Student: The target is endoribonuclease YbeY from the Parcubacteria group, possibly just one domain of it: MIKIVNLSSEEINEDLIRKAIKTTLEEEGSKISPSIAIVDSEEIKKLNFQYRKLDKPTDVLSFGEDINEIVICPEEVRKNGDDFNKELKEVAIHGVLHLLGYDHEDDESEAKKMFNKQNKYLKIN

The starting design is a 67-residue minibinder: QRPLTKEEAIDIIETANKPLFGKPLFTSKEQEEILEKLRNAKSDEEADKLVDKFLKKKGVYFGSRNQ

A model of the two together, with the target as the first chain:
């Protein structure tokens, strides 16, 4: 079961997130059971500072290996585009792909592969 | 994003422990091994790359588009 905990001040369509993640895991043949926390900008800013020394919020954080945790900030997600539900699905899929070991920061070929999968799974959902 | 200083890199490893759901990110042995490498790093840029590689090995990633 994909666990979602809404710690934010907003009401969020958790089923939208759960379905996007489940579809991605099924397409990737993975049986991990990630935990998703939905938080306000202040909380994700504290995490971003803790791990990057950047005193600003971000839209998503993921913690892989044996942790399998994704943290999503809806306020920051809204800044990504006009379609909040699309952007929410996109960051959820993005976070799961990172949990599965995909990376887009060091290698253009790996980045292209990851974003192609992200776009494919966004279209399914 | 700017590179971390060596002091910032060390502080991240010394203070980072648990994400929101409470499992430790690394063992005491892993922590000491990376801290030794950071202390011996010859530049801020080397320390920044060491922490980045270590966090990526633990699957820690930030942001979706805007890095």
């Amino acid at each position: 079961m994909i666990k979602i905990v809404n710690l934010s001040s907003e009401e969020i369509n958790e089923d939208l997130i759960r379905k996007a993640i489940k579809t991605t895991l099924e397409e990737e043949g993975s049986k991990i059971s990630p935990s998703i926390a939905i938080v306000d900008s202040e909380e994700i800013k504290k995490l971003n500072f803790q791990y990057r020394k950047l005193d600003k919020p971000t839209d998503v954080l993921s913690f892989g290996e044996d942790i399998n945790e994704i943290v999503i900030c809806p306020e920051e997600v809204r800044k990504n585009g006009d379609d909040f539900n699309k952007e929410l699905k996109e960051v959820a899929i993005h976070g799961v792909l990172h949990l599965l070991g995909y990376d887009h920061e060091d290698d253009e070929s790996e980045a292209k592969k990851m974003f192609n999968k992200q776009n494919k799974y966004l279209k399914i959902n | 994003q700017r590179p971390l200083t060596k002091e910032e890199a060390i502080d991240i490893i010394e203070t980072a422990n648990k994400p929101l759901f409470g499992k430790p990110l690394f063992t005491s042995k892993e922590q000491e091994e990376i801290l030794e490498k950071l202390r011996n790093a010859k530049s801020d840029e080397e320390a920044d790359k060491l922490v980045d590689k270590f966090l990526k090995k633990k699957g820690v990633y930030f942001g979706s588009r805007n890095q």

How does it sit?

Tutor: The binder's first helix lies against target Y51 and K53, and the following loop lays binder L20 and F21 on the target's sheet. A short binder strand, residues 60 to 62, runs alongside target S62, and the tail passes target H94. All structures here are computed, and every effect on binding comes from a calculation rather than an experiment.

Student: What does K58R do in the binder's third helix?

Tutor: It is predicted to be harmful. Arginine keeps the backbone hydrogen bond to target G64 but loses lysine's salt bridge with target E65, and binder residues 19 to 21 shed some contacts too. Keeping a charge does not guarantee keeping its pairing. The starting design remains the running best.

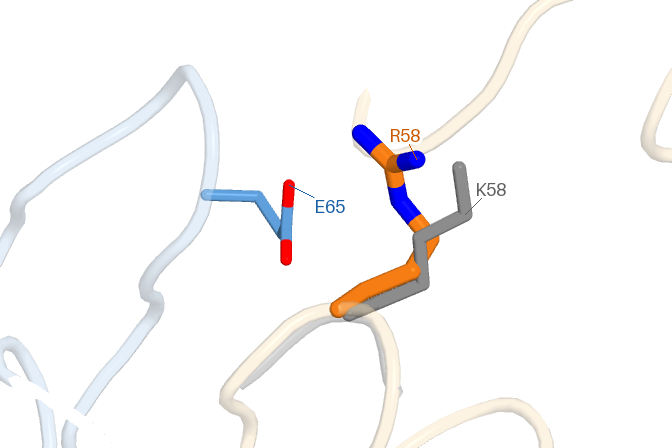
K58R near target E65, with the old side chain in gray, the new one in orange and target residues in blue. Each close-up shows one of several predicted models, with close polar atoms joined by dashes; the text counts only contacts that most of the models share.

Student: And S64N, in the binder's tail?

Tutor: That is predicted to destabilize the complex. Serine hydrogen-bonds to target D59 through both backbone and side chain. Asparagine gives that up for a hydrogen bond to target H94, which suggests that the smaller serine suits the spacing to D59 better.

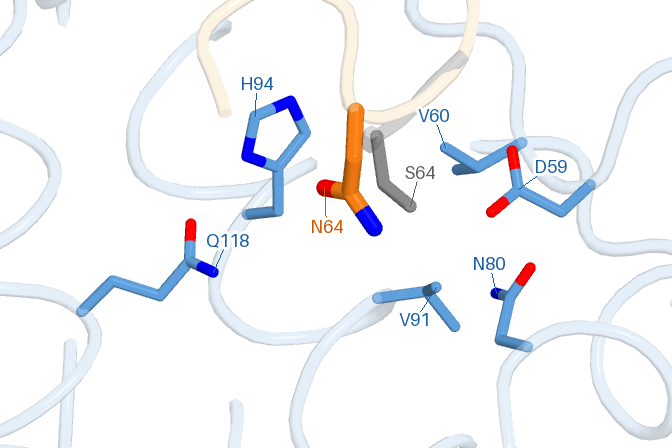
S64N among target D59, V60, H94 and their neighbors.

Student: What about F62L, on the binder's strand?

Tutor: It is predicted to be harmful, and the variant cannot be placed reliably on the target. Phenylalanine rests against target Y51, R52 and L61. Leucine is also hydrophobic but may lack the broad, flat face to cover them, though its own contacts are unknown.

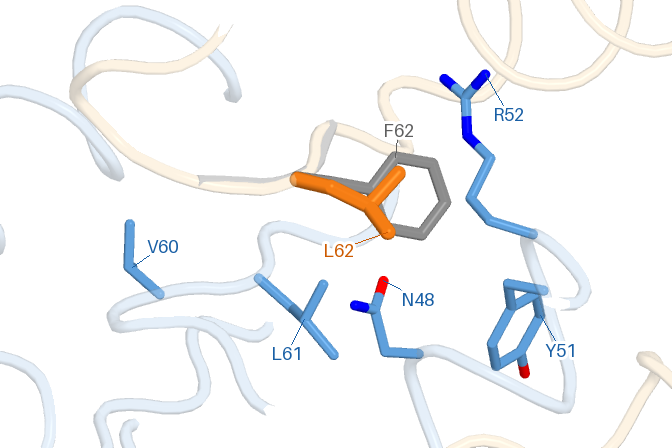
F62L with target Y51, R52, L61 and nearby residues.

Student: How does F21V fare in the loop after the first helix?

Tutor: The prediction is that it destabilizes the complex. The ring spreads across target V5, S35, I36, A37 and E69. Valine retains A37 and E69, including the backbone hydrogen bond to E69, but seems too short to cover the rest of the sheet.

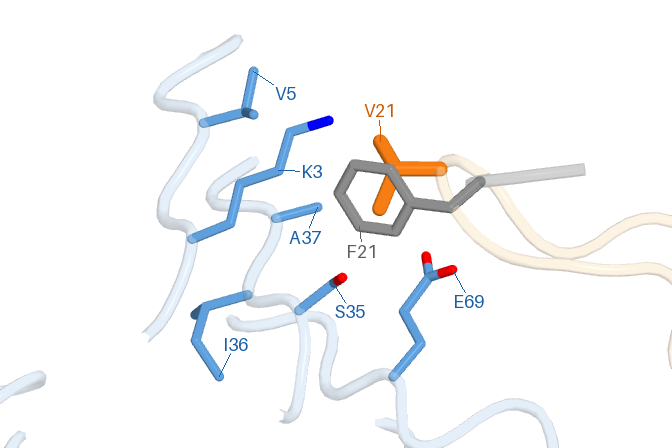
F21V beside target K3, V5, S35, I36, A37 and E69.

Student: What happens with K57Y in the third helix?

Tutor: This substitution is predicted to be harmful. Both side chains only graze target E65, so local contacts don't explain it. Elsewhere, binder A16, P19 and L20 lose contacts while binder T15 gains one, so the effect may be indirect.

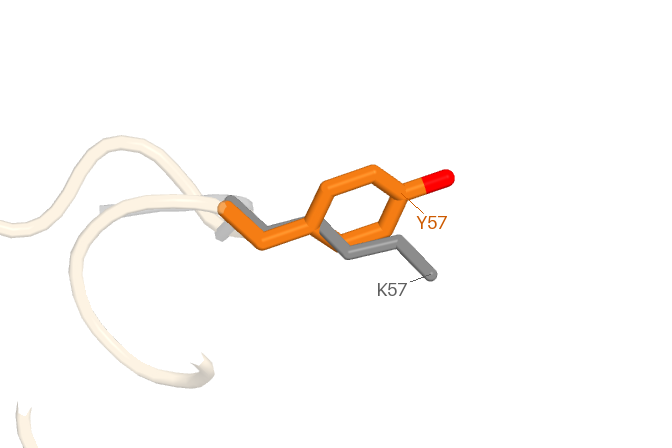
K57Y, with no target residue close enough to be drawn.

Student: And R65W in the tail?

Tutor: It is predicted to stabilize the complex. Arginine forms salt bridges with target E87 and E90. Tryptophan instead settles against target H94, H104, A111, M114, F115 and Q118, hydrogen-bonding to H94 and Q118. A large ring with a polar NH plausibly suits this mixed surface, although binder K58 and Q67 also gain contacts and could contribute. This variant becomes the running best.

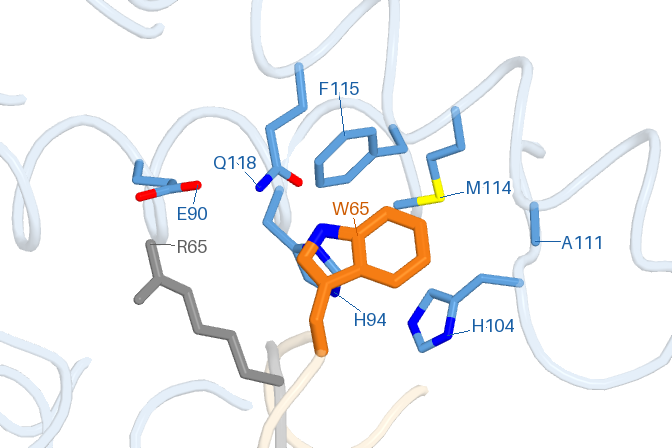
R65W with target E90, H94, H104, A111, M114, F115 and Q118.

Student: What does K23P do in the loop after the first helix?

Tutor: Against the new running best, it is predicted to be harmful. Proline still touches target I67, but binder F21 slips off target K3 and I36, and binder K58 loses its backbone bond to target G64. Proline restricts the backbone and may bend the loop unfavorably.

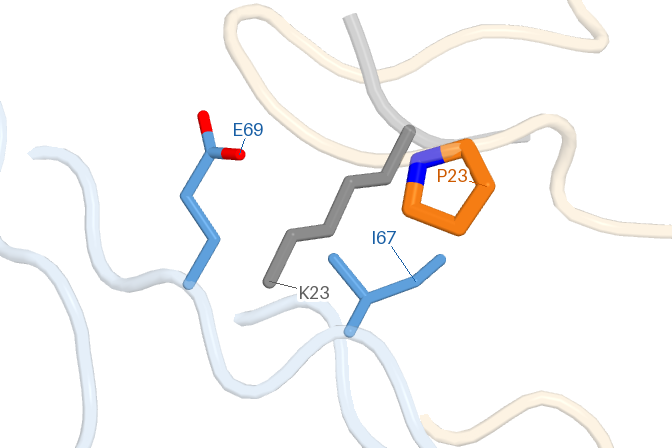
K23P beside target I67 and E69.

Student: What about I12N, within the first helix?

Tutor: That is predicted to be severely harmful, and no trustworthy binding arrangement emerges. Isoleucine leans on target Y51 and K53, whose ring and long carbon chain suit a nonpolar partner. Asparagine is polar and less comfortable in helices, so it might disturb both this contact and the binder's fold.

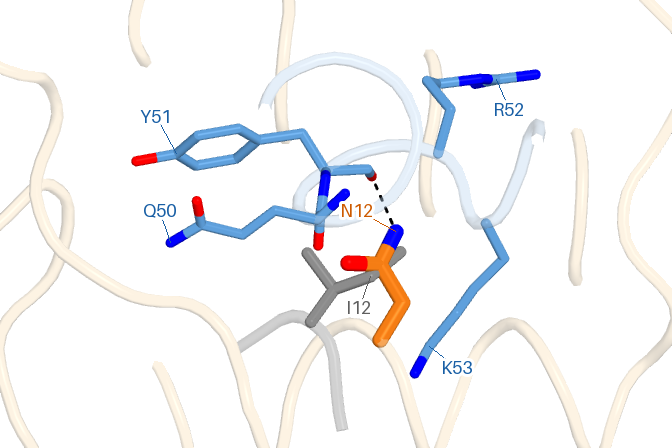
I12N near target Q50, Y51, R52 and K53.

Student: How does L20M do in the loop that follows?

Tutor: It is predicted to be helpful. Methionine preserves leucine's contacts with target L47 and V71 and the backbone hydrogen bond to target E69, and also reaches target A37. Its longer, flexible chain probably fits this hydrophobic patch better, even though binder F21 loses its own bond to E69. The running best now carries R65W and L20M.

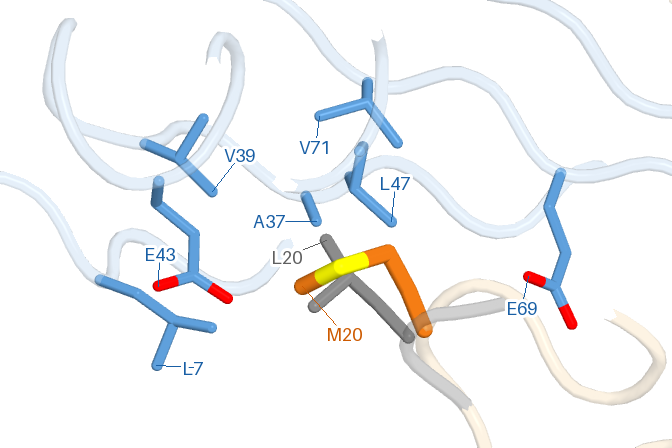
L20M with target A37, L47, E69, V71 and surrounding residues.

Student: What does K58R do on this background?

Tutor: Here it is predicted to be harmless, with no clear gain. The salt bridge to target E65 disappears again, but arginine stays against E65 and adds a backbone hydrogen bond to it, while binder Q67 bonds to target T58. These may offset the loss, so one substitution can fare differently as the design changes. Lysine stays.

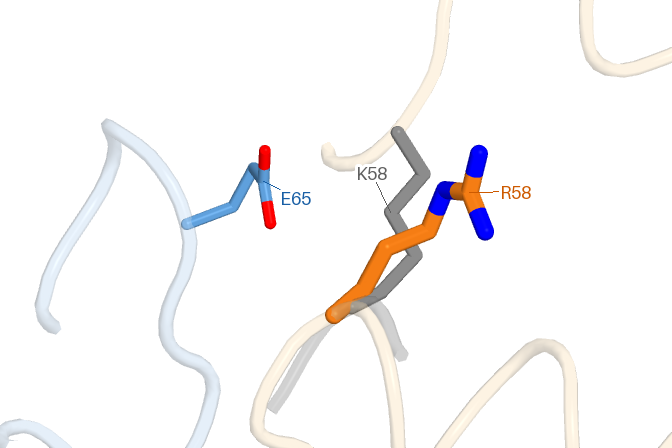
K58R on the updated binder, beside target E65.

Student: And Y61I, in the strand?

Tutor: It is predicted to destabilize the complex. Isoleucine maintains the backbone pairing with target S62 and the contact with target H98, but loses tyrosine's contact with target D103. The shorter reach may be responsible, though the salt bridge from binder K58 to target E65 also goes.

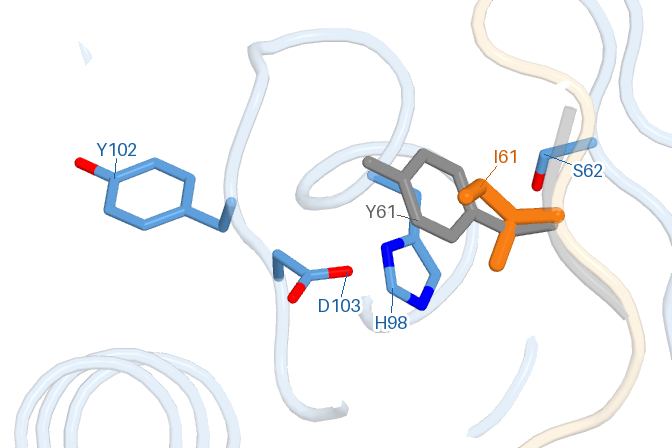
Y61I with target S62, H98, Y102 and D103.

Student: What about its neighbor, with V60F?

Tutor: That is predicted to be neutral. Valine touches target F63, and phenylalanine adds target Y51, R52 and L61. However, binder F62 loses Y51 and L61, so the two rings appear to compete for the same surface. Valine is retained.

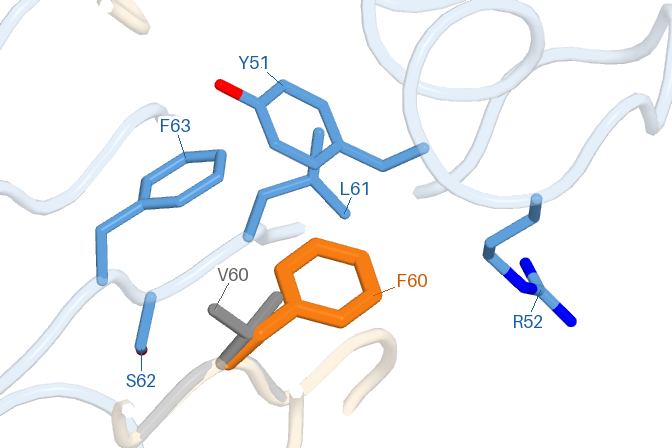
V60F among target Y51, R52, L61, S62 and F63.

Student: What does L55W do in the third helix?

Tutor: This one is predicted to stabilize the complex. Leucine hardly reaches target Y51, whereas tryptophan lies against it and hydrogen-bonds to its backbone. Binder I12 also picks up target R52. The larger ring seems to close a gap, outweighing lost contacts between binder A16 and target Y51 and between binder M20 and target V71. L55W joins the running best.

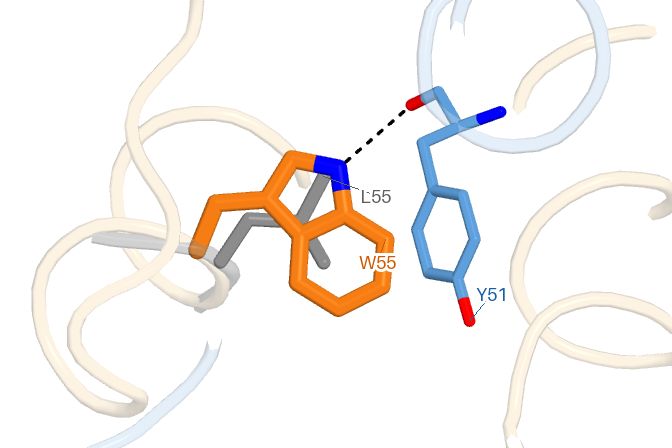
L55W beside target Y51.

Student: What if W65R puts arginine back in the tail?

Tutor: The reversal is predicted to be harmless. Arginine merely brushes target H104, giving up tryptophan's hydrogen bonds and its contacts with target H94, M114, F115 and Q118. The contacts don't explain why that costs so little. Tryptophan stays, but its earlier advantage apparently depends on the rest of the design.

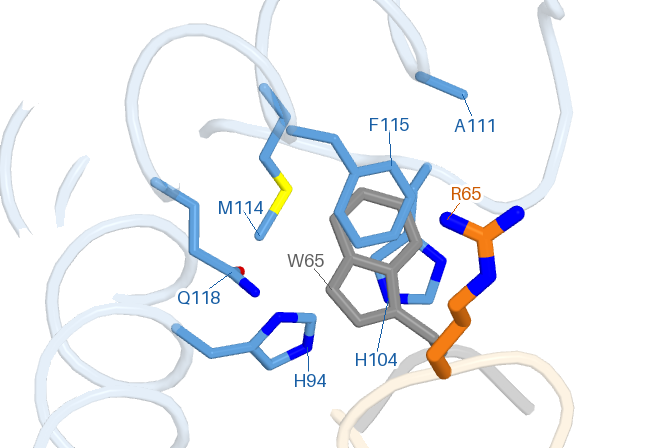
W65R with target H94, H104, A111, M114, F115 and Q118.

Student: And N17L, just after the first helix?

Tutor: It is predicted to destabilize the complex greatly. Asparagine scarcely meets target Y51, while leucine touches target Q50 and forms backbone hydrogen bonds to both. Yet binder T15 loses its bond to Q50, and binder A16 loses contact with Q50 and Y51. Asparagine may support the turn that positions these neighbors, though the contacts alone don't account for so large an effect.

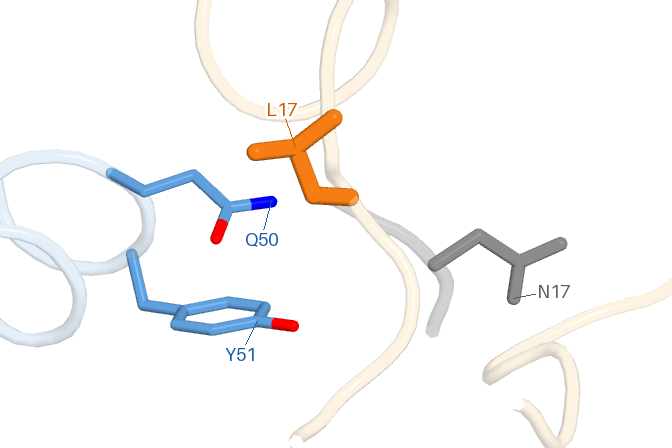
N17L beside target Q50 and Y51.

Student: How does W65T fare in the tail?

Tutor: It is predicted to be harmless, without improving on the running best. Like arginine, threonine only skims target H104, and binder K56 loses some contact with target E105. Since such different side chains do about equally well, this position seems tolerant on this background. Tryptophan is kept.

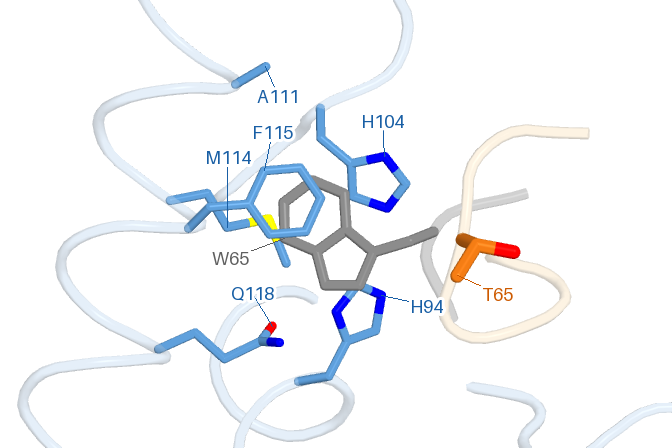
W65T with target H94, H104, A111, M114, F115 and Q118.

Student: Which design comes out best overall?

Tutor: The one combining L20M, L55W and R65W, which is predicted to bind far better than the start, with a confidently modelled interface: QRPLTKEEAIDIIETANKPMFGKPLFTSKEQEEILEKLRNAKSDEEADKLVDKFWKKKGVYFGSWNQ

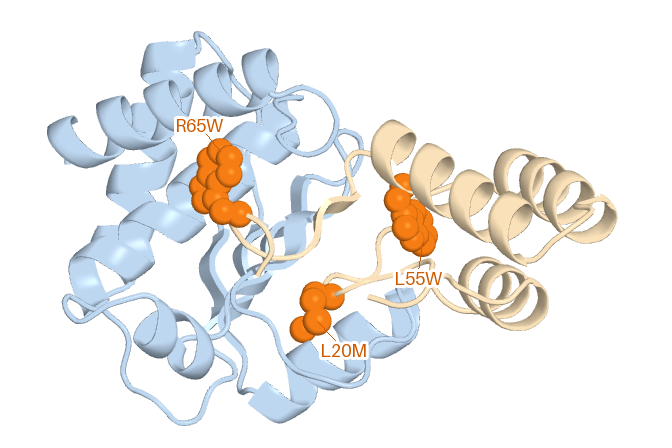
The whole final complex, with the target in pale blue, the binder in pale orange and side chains that differ from the start as orange spheres.

Student: So what does this target want from a binder?

Tutor: The predictions favor nonpolar cover around target Y51, supplied by binder I12, F62 and W55, whose ring also bonds to the target backbone. On the target's sheet and neighboring L47, they favor flexible methionine at binder position 20 and a broad aromatic at 21. The binder's strand does best with its backbone pairing supported by tyrosine at 61 toward target H98 and D103, and a small serine at 64 for target D59.

Binder position 65 is more forgiving: tryptophan helps when introduced, but arginine and threonine later match it. Lysine is the safer choice at 58, and enlarging 60 brings no net gain. The predictions argue against shrinking the aromatics at 21, 61 and 62, putting proline at 23 or tyrosine at 57, and above all putting asparagine at 12 or leucine at 17. Added contacts are worth little when they displace those a neighbor already makes.